The target is the CBM1 domain-containing protein from Morchella.

Target sequence: MLAVMPAVMGQTVALWGQCGGSGYTGATTCASGSTCVAQNEWYSQCITSTTSTASTTSATTLKTSTSTTTLKTSTTTTSTASTSSATGGVKYIFSFGDSYSATGFWVGGTAPSASNPLGNPTFPGSTTSGGANWVGYLVTEFNPTTALSYNFASSGAAVNNSIVSSWGTPLTTQVATFLQYLGTGGPWSSDDSVFVFWIGINDIWNSYALDVDQAALHAKLMDEIFKLVQQLYDVGARKFMFMSVPPVEKTPSQLVYSDAVRANEVVQIADYNSQLVSRTATWKAGKTGTTVWQFDTQPAFNQVISNPAAYGYVDATTVCQTSTCMWYDTFHPSSALHKVVAEQVAAALDSGFW

Starting minibinder sequence: VDPYTDEPLKDDVPEPIKEKDFDADKIAEFFSKKLSAGDFGTVSRYIAKYHLPAGHLKKVAARLDPANQANLEGIASSFEI

Predicted starting complex, target first:
């Protein structure tokens, strides 16, 4: 009889090994220094964990940056002094993007209203944050006047599936849907509406590791984005915000890859974001009466990542479905990070929108 | 078994697949067997290990019967942002 059975029942799973998932029957305890994180319903994997030791920098009075991030390069604002008042000004937020923005909205459903600013589904909407995302916070908490969200963002969206393929409804279709339902009608005007683009995360995720001319690929994406932006301009859109790709390399999903893989991801994000800034400026040139905001999400994300305890998070890498985890799943930030983004977006819009 | 090594899928540092090493027919044969057996965990693990982008997975999906195609699409979309 083997009192010390060679099969020690408490075997640990090595770093990168499978530790769970629907249908998995093996060991579930990760080796020291790693934790079991679900990549999807069927696959959980041991990934490295990060331990915070900066407990003395509590969030009690830490400056929550209210400034728009330090946008590098040209920030072009041609705002005219708006005469909108809190008593008369209804504002419209038309958003386009991916799961970082999606609320599950359908333009053919219940329209947004003062008592129901997301329209459908009702606040917080159907999000990936475990609660409200930045769109919900923008129109319910940080709006100086009534703000109504018409949110065309779709989980998994890339710009154009023929350029970089993804599984979501692409930006091309999102803009086409706006044009179909609201392009020649609807409640909005040039002066009371902002068109917000937060797109490119899935384009980068699906292409950064490919052996292709990355700068040329990103240029094709910019050609497509600004073709779509021009279509909105042609029907009366005059206020545009462009949000940069955040530090995707710092998501739990990407932390499983080598330093070299993530370093390349950083380079491609930086090139995409640099081209977004330069092409925004080029497109805007000569368009009198047009206001553009270039909102950099990198500082907002890094603010939270560098001091997670200030935002109620246990660290910058833990995944769980409670408010103490920065990540709701391996790809998607939870609500407190979204709230930081929303507050900063609202502050940026003080100049020429609200 | 891993289509590139003919050995069990190893738990080592994940690395994205290089474009020149991508073989949609070979991966489709492998995924067809796993999906038909209900082994979605091995398919998910392979996608994550090799960081297979949506464009590659759509080429693989096009080579599968309709039921396996639908299951692969469900798995693949769970890795998107």
């Amino acid at each position: 009889m083997l009192a010390v059975m060679p099969a020690v029942m408490g075997q640990t799973v090595a770093l990168w090994g499978q530790c769970g998932g629907s249908g998995y029957t093996g060991a579930t305890t990760c080796a020291s220094g790693s934790t079991c994180v679900a990549q999807n319903e069927w696959y959980s994997q041991c990934i490295t964990s990060t331990t915070s030791t900066a407990s003395t920098t509590s969030a009690t009075t830490l400056k929550t940056s209210t400034s728009t991030t330090t946008l590098k390069t040209s920030t072009t604002t041609t705002s005219t002094a708006s005469t909108s008042s809190a008593t008369g000004g209804v504002k419209y937020i038309f958003s386009f993007g991916d799961s970082y923005s999606a609320t599950g909205f359908w333009v053919g459903g219940t329209a947004p209203s003062a008592s129901n600013p997301l329209g459908n589904p009702t606040f917080p909407g159907s999000t990936t944050s475990g609660g409200a995302n930045w769109v919900g916070y923008l129109v319910t908490e940080f709006n100086p006047t009534t703000a109504l969200s018409y949110n065309f963002a779709s989980s998994g969206a890339a710009v154009n599936n023929s350029i970089v393929s993804s599984w979501g409804t692409p930006l091309t279709t999102q803009v086409a849907t706006f044009l179909q339902y609201l392009g020649t009608g609807g409640p909005w005007s040039s002066d009371d509406s902002v068109f917000v683009f937060w797109i490119g995360i899935n384009d980068i995720w699906n292409s950064y590791a490919l052996d292709v001319d990355q700068a040329a690929l990103h240029a094709k994406l910019m050609d497509e984005i600004f073709k779509l932006v021009q279509q909105l301009y042609d029907v009366g859109a005059r206020k545009f915000m462009f949000m940069s790709v955040p530090p995707v390399e710092k998501t739990p999903s990407q932390l499983v890859y080598s330093d070299a893989v993530r370093a390349n991801e950083v380079v491609q994000i930086a090139d995409y974001n640099s081209q977004l800034v330069s092409r925004t400026a080029t497109w805007k040139a000569g368009k009198t009466g047009t206001t553009v905001w270039q909102f950099d999400t990198q500082p907002a994300f890094n603010q939270v990542i560098s001091n997670p305890a200030a935002y109620g998070y246990v660290d910058a890498t833990t995944v769980c479905q409670t408010s103490t985890c920065m990540w709701y799943d391996t790809f998607h930030p939870s609500s407190a990070l979204h709230k930081v983004v929303a507050e900063q977006v609202a502050a940026a819009l003080d100049s020429g929108f609200w | 078994v891993d289509p590139y090594t003919d050995e069990p899928l190893k738990d080592d540092v994940p690395e994205p697949i290089k474009e020149k090493d991508f073989d949609a027919d070979k991966i489709a044969e492998f995924f067809s067997k796993k999906l038909s057996a209900g082994d979605f965990g091995t398919v998910s693990r392979y996608i994550a290990k090799y960081h297979l982008p949506a464009g590659h997975l759509k080429k693989v999906a096009a080579r599968l019967d309709p039921a396996n195609q639908a299951n692969l699409e469900g798995i693949a979309s769970s890795f998107e942002i």

All structures and binding outcomes described here are computed predictions, and none has been measured in an experiment.

## Trial 1: D11I and A76M

Together, D11I in a binder loop and A76M in helix 4 are predicted to impair binding severely. In the starting design, D11 rests against target G17 and A76 against target W167. The variant cannot be placed reliably on the target, so there are no new contacts to show which mutation is responsible. The starting design remains the running best.

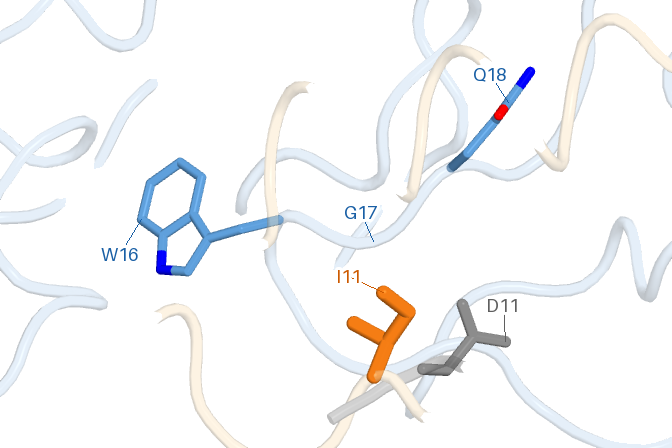
D11I is shown near target W16, G17 and Q18, with the old side chain gray, the new one orange and target residues blue. Only one of the repeated predictions is pictured each time, with dashes for its possible hydrogen bonds; the text counts only contacts that most of the models share.

## Trial 2: D11S and F79Y

The loop mutations D11S and F79Y leave predicted binding about the same and are not kept. Serine gives up target G17, while tyrosine keeps target N40 but loses phenylalanine's contacts with target W205 and F331. Unless the mutations offset each other, these lost contacts appear dispensable.

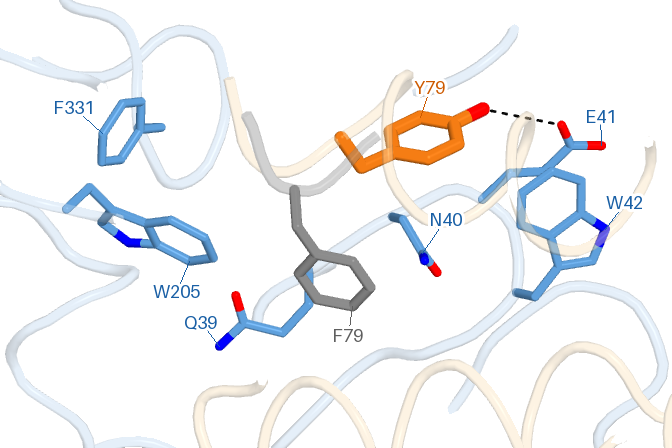
F79Y is shown with target N40, W205, F331 and nearby residues.

## Trial 3: F40Y and E73P

F40Y in helix 2, paired with E73P in helix 4, is strongly disfavored by the calculation. Originally F40 lies against target W42 and E73 against target W167, but the variant has no dependable pose. Proline lacks a backbone amide hydrogen and may disturb the helix, although tyrosine's added hydroxyl could also contribute.

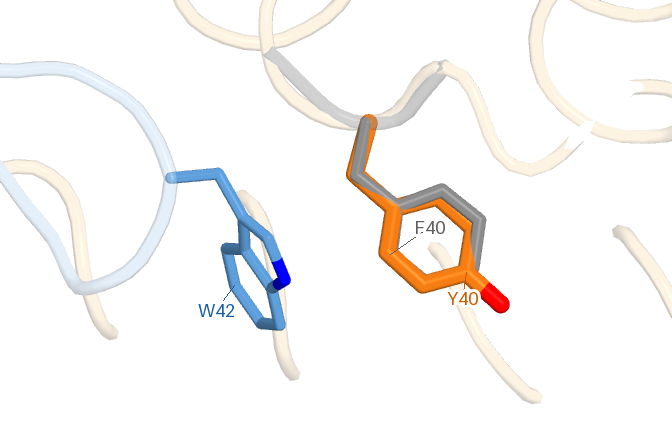
F40Y is shown beside target W42, with the variant laid onto the earlier pose.

## Trial 4: R45T

R45T, in helix 2, is predicted to weaken binding. Both side chains touch target Y43. Elsewhere, binder V13 loses target W16 and binder S78 gains packing against target N40. A short, β-branched threonine may cover the tyrosine ring less well than arginine, and it generally suits a helix less well.

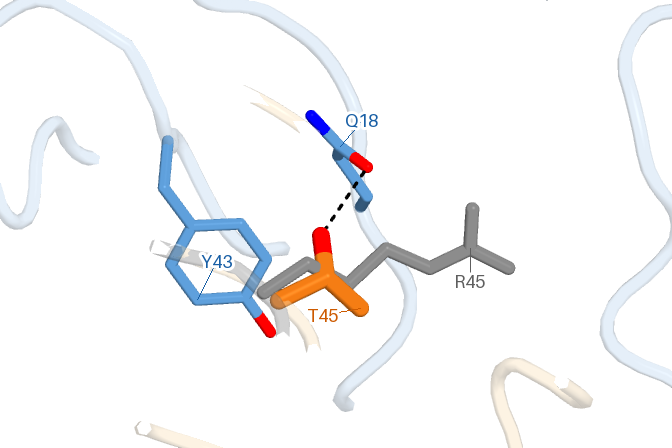
R45T is shown with target Q18 and Y43.

## Trial 5: D12E and L57F

Combining D12E in a loop with L57F in helix 3 is predicted to weaken binding greatly. In the running best, D12 only grazes target W16, as L57 does target W167. No reliable complex emerges for the variant, and these marginal contacts do not explain the loss.

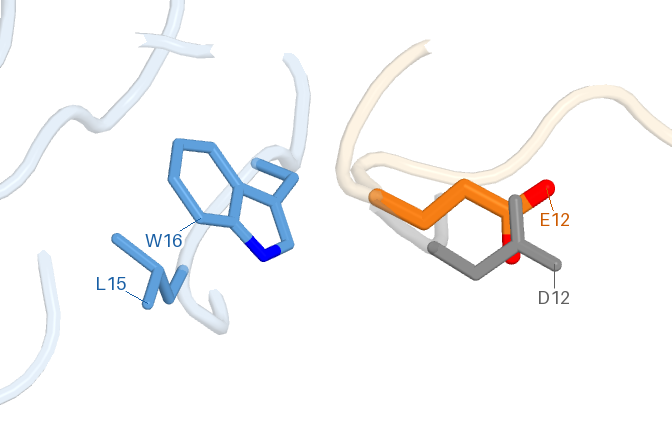
D12E is shown near target L15 and W16, with the variant laid onto the earlier pose.

## Trial 6: L57R

On its own, L57R is predicted to impair binding severely. Leucine's glancing contact with target W167 gives way to an equally faint one with target W205, and binder A54 and S77 both lose W167. This suggests that leucine helps position helices 3 and 4 around the tryptophan, a role poorly suited to a long, charged side chain.

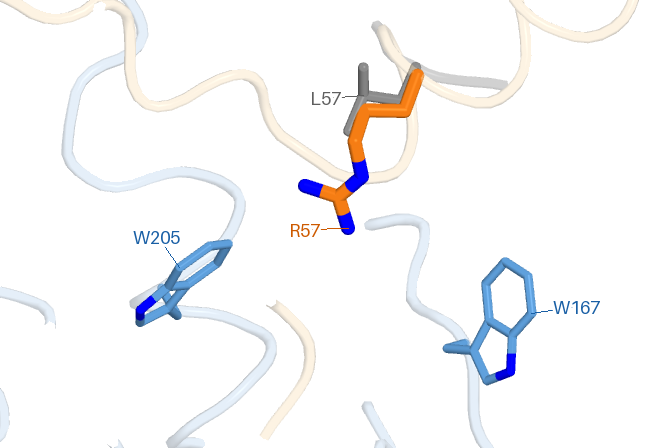
L57R is shown with target W167 and W205.

## Trial 7: P14N

The loop mutation P14N is predicted to improve binding, and this variant becomes the running best. Asparagine retains proline's contacts with target V256 and Y257 but releases target W16. Binder V13 now reaches Y257 too, while binder S44 loses target Y43. Removing proline's ring frees the backbone, which may let the loop settle better against Y257.

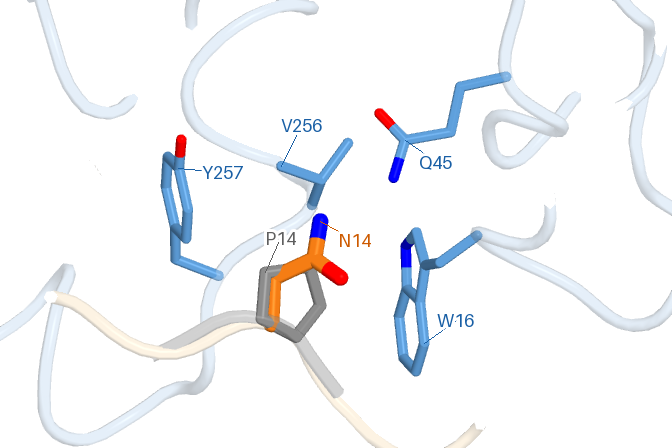
P14N is shown with target W16, Q45, V256 and Y257.

## Trial 8: A48H and I81E

A48H in helix 2 and I81E at the C-terminus are together strongly disfavored by the calculation. Histidine trades target Y43 for V256 and keeps the backbone hydrogen bond to target Y257. Glutamate gains a side-chain hydrogen bond to target S99 but loses isoleucine's packing against target Y100, I201 and F331, along with the backbone bond to target G156. Placing a charge in this largely nonpolar pocket is a plausible cost, though the histidine's share is unknown.

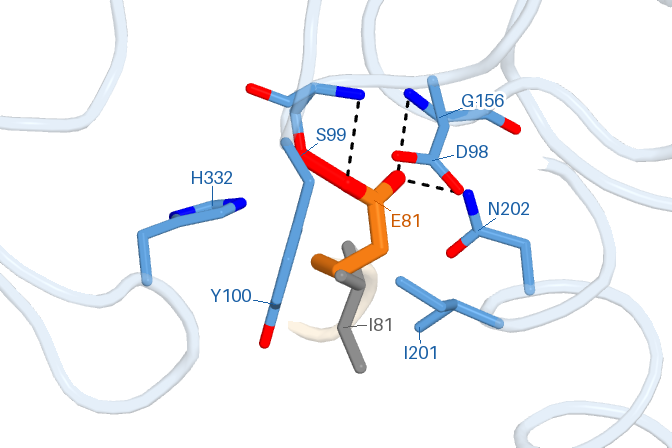
I81E is shown among target residues including S99, Y100, I201 and N202, with the old binder laid onto the new pose.

## Trial 9: S77K and I81F

S77K in helix 4, together with I81F, is predicted to strengthen binding, and both enter the running best. Lysine lies against target W167, as serine does. Phenylalanine preserves the terminal backbone hydrogen bonds and the contacts with target Y100, I201 and F331, and adds target W205 and V248. Nearby, binder E80 shifts from target S166 and W167 to G156. The ring may fill the pocket more fully, but the gain cannot be assigned to either mutation alone.

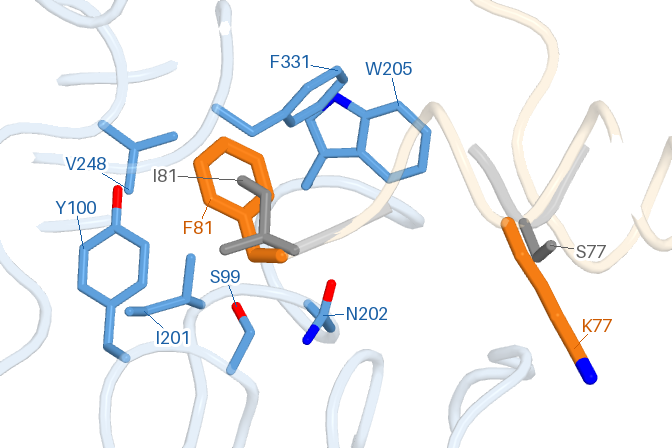
I81F and S77K are shown with target residues including Y100, I201, W205, V248 and F331.

## Trial 10: K49E and L57W

With K49E in helix 2 and L57W in helix 3, binding is predicted to weaken. Lysine skims target W16, Y43 and Y257, whereas glutamate skims only Y43. Tryptophan meets target W167 more fully than leucine, but binder H51 loses its hydrogen bond to target Y208, and binder N14 and F79 lose target V256 and N40, respectively. A local gain in packing may thus come at the expense of the wider fit.

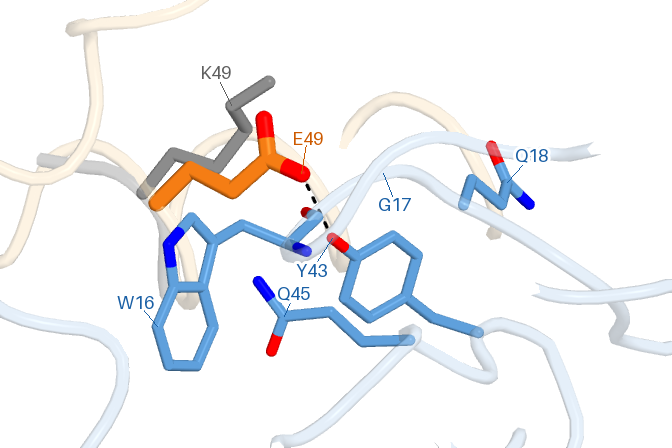
K49E is shown near target W16, G17, Q18, Y43 and Q45.

## Trial 11: K33E

K33E, in helix 1, makes little difference to predicted binding and is not carried forward. Neither side chain holds a lasting contact with the target, which probably explains why the charge reversal is tolerated.

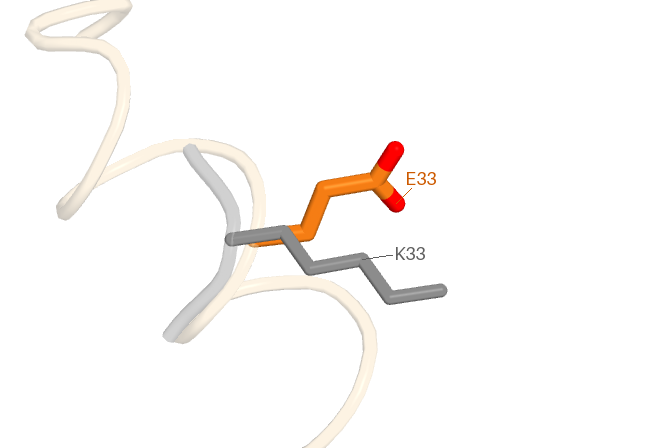
K33E is shown with no target residue close enough to draw.

## Trial 12: Y50F

Y50F, in helix 2, is neither favored nor disfavored by the calculation, so the running best stands. Neither ring engages the target consistently, and the hydroxyl appears unnecessary. Binder S44 regains target Y43 without evident benefit.

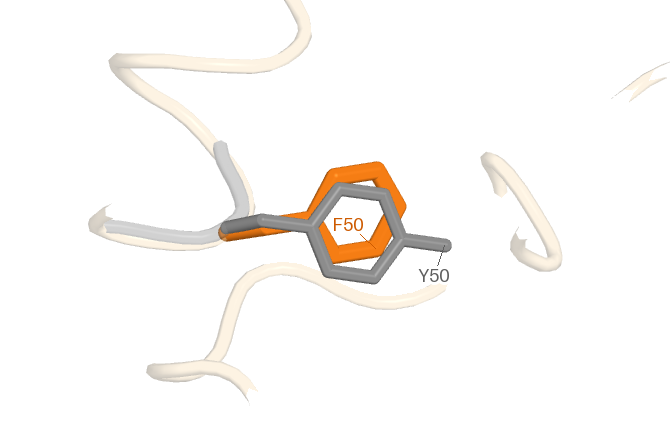
Y50F is shown without any nearby target residue.

## Trial 13: H51R

After the loop mutation H51R, predicted binding is essentially unchanged, and histidine stays. Histidine sits against target W205, Y208 and Y257 and hydrogen-bonds to Y208. Arginine loses Y208 but keeps the other rings and bonds to the backbone of W205, so one polar interaction may substitute for another.

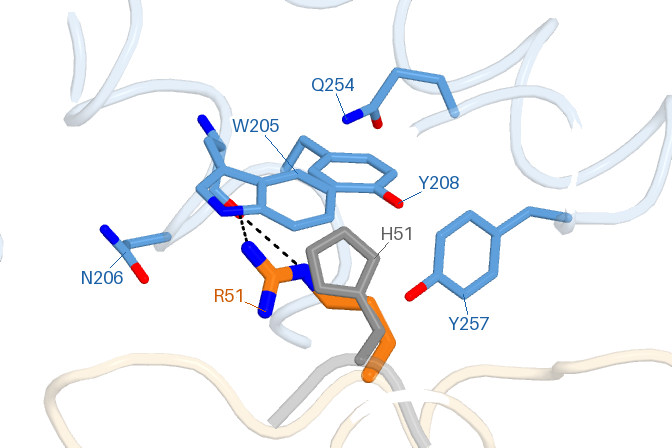
H51R is shown with target W205, N206, Y208, Q254 and Y257.

## Trial 14: P3Y and P8A

P3Y and P8A, both in the N-terminal loop, are jointly favored by the calculation and join the running best. Neither position makes a persistent target contact before or after. However, binder D12 now rests against target W16 and G17, and binder S44 against target Y43. The effect is presumably indirect, perhaps through a less constrained loop, and the individual contributions are unresolved.

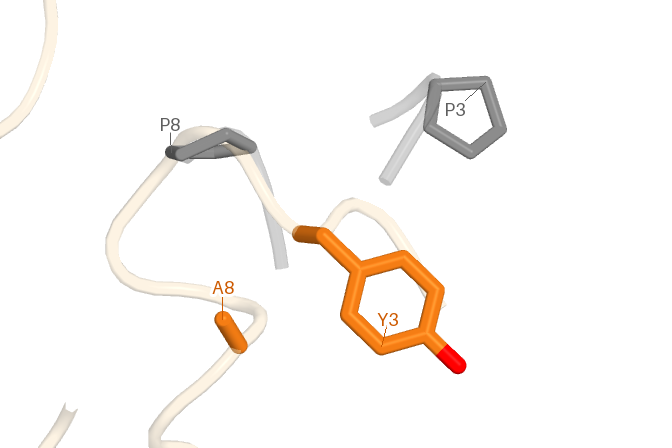
P3Y and P8A are shown with the old binder laid onto the new pose and no target residue nearby.

## Trial 15: A48M

A48M has no appreciable effect on predicted binding and is not kept. Methionine exchanges alanine's contact with target Y43 for target W205 and F331, while the backbone bond to target Y257 persists. The flexible side chain seems to trade one aromatic surface for another of similar value.

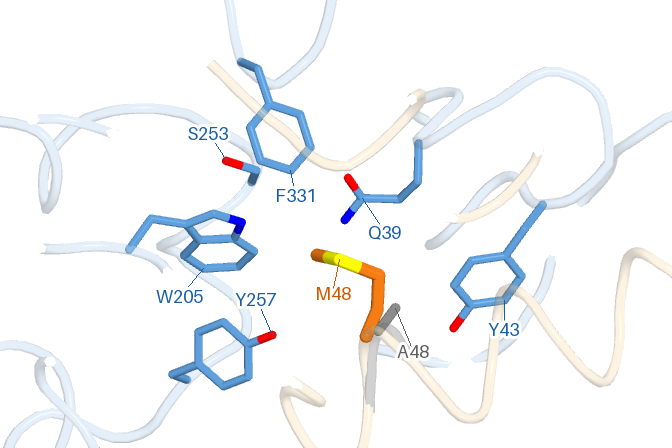
A48M is shown with target residues including Y43, W205, Y257 and F331.

## Trial 16: E80Q and F81I

E80Q and the reversion F81I together leave predicted binding about level, and neither is adopted. Glutamine touches target G156 just as glutamate does. Isoleucine loses target V248, T251 and a backbone bond to S99, but retains target Y100, I201, W205 and F331. Unless glutamine compensates, either hydrophobic residue serves here, which cautions against crediting phenylalanine alone in trial 9.

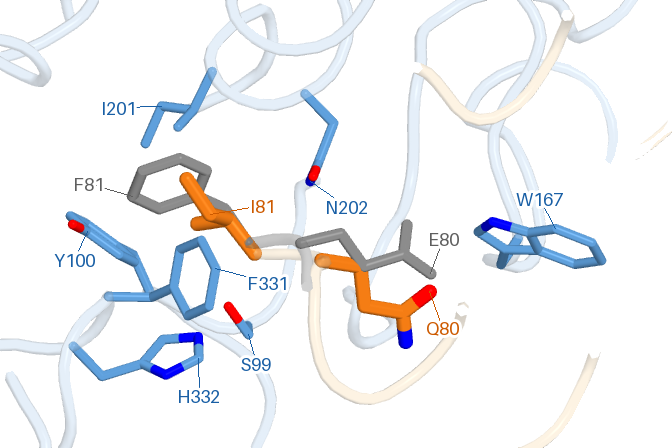
F81I and E80Q are shown with target residues including S99, Y100, W167, I201 and F331.

## Trial 17: K59E

K59E, in helix 3, is neutral in the calculation and is not retained. Neither lysine nor glutamate stays in contact with the target, so the charge here seems to matter little.

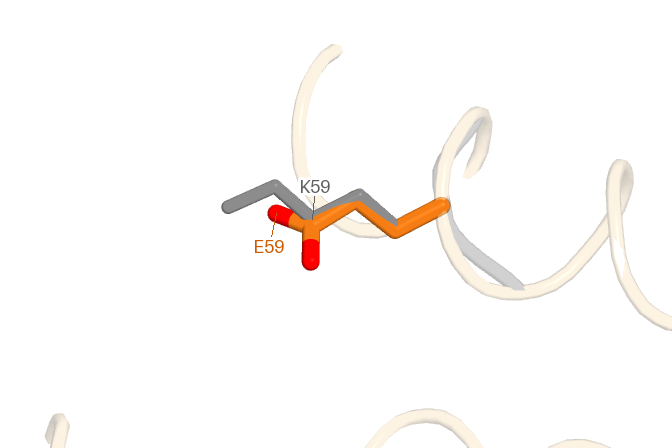
K59E is shown with no target residue in range.

## The resulting design

The overall best is the design from trial 14, carrying P3Y, P8A, P14N, S77K and I81F. It is predicted to bind far better than the starting design, and its interface is modelled with confidence.

Final sequence: VDYYTDEALKDDVNEPIKEKDFDADKIAEFFSKKLSAGDFGTVSRYIAKYHLPAGHLKKVAARLDPANQANLEGIAKSFEF

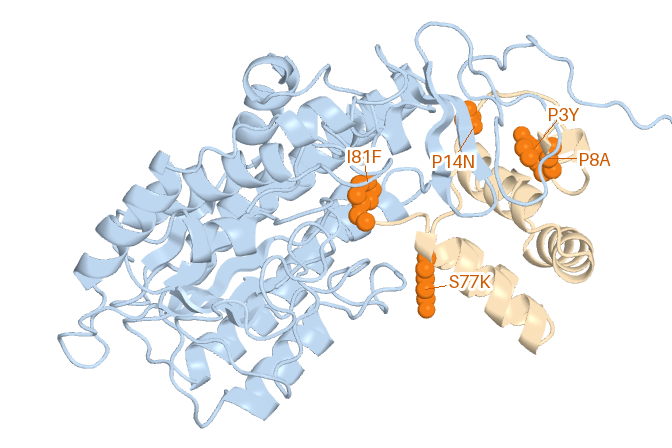
The final complex is shown with the target pale blue, the binder pale orange and side chains that differ from the start as orange spheres.

## What the target wants from a binder

The predictions favor a hydrophobic residue at binder position 81, either phenylalanine or isoleucine, among target Y100, I201, W205 and F331, with its backbone bonded to target S99, G156 and N202. Much of the remaining interface covers aromatic rings. Binder A54, K58, E73, A76 and K77 surround target W167, binder F40 and I75 meet target W42, and binder S44, R45 and A48 cover target Y43. On the binder, arginine is preferred to threonine at 45, alanine or methionine serves at 48, and histidine or arginine at 51.

The predictions also favor asparagine at binder position 14, beside target V256 and Y257, and the joint replacement of binder P3 and P8 with tyrosine and alanine. Binder L57 is best retained, since every variant with a larger residue there is disfavored, though only arginine is tested alone. The calculations further argue against a charged side chain at 81, proline at 73 and the pair D11I and A76M, with the caution that each of these warnings rests on a double mutant.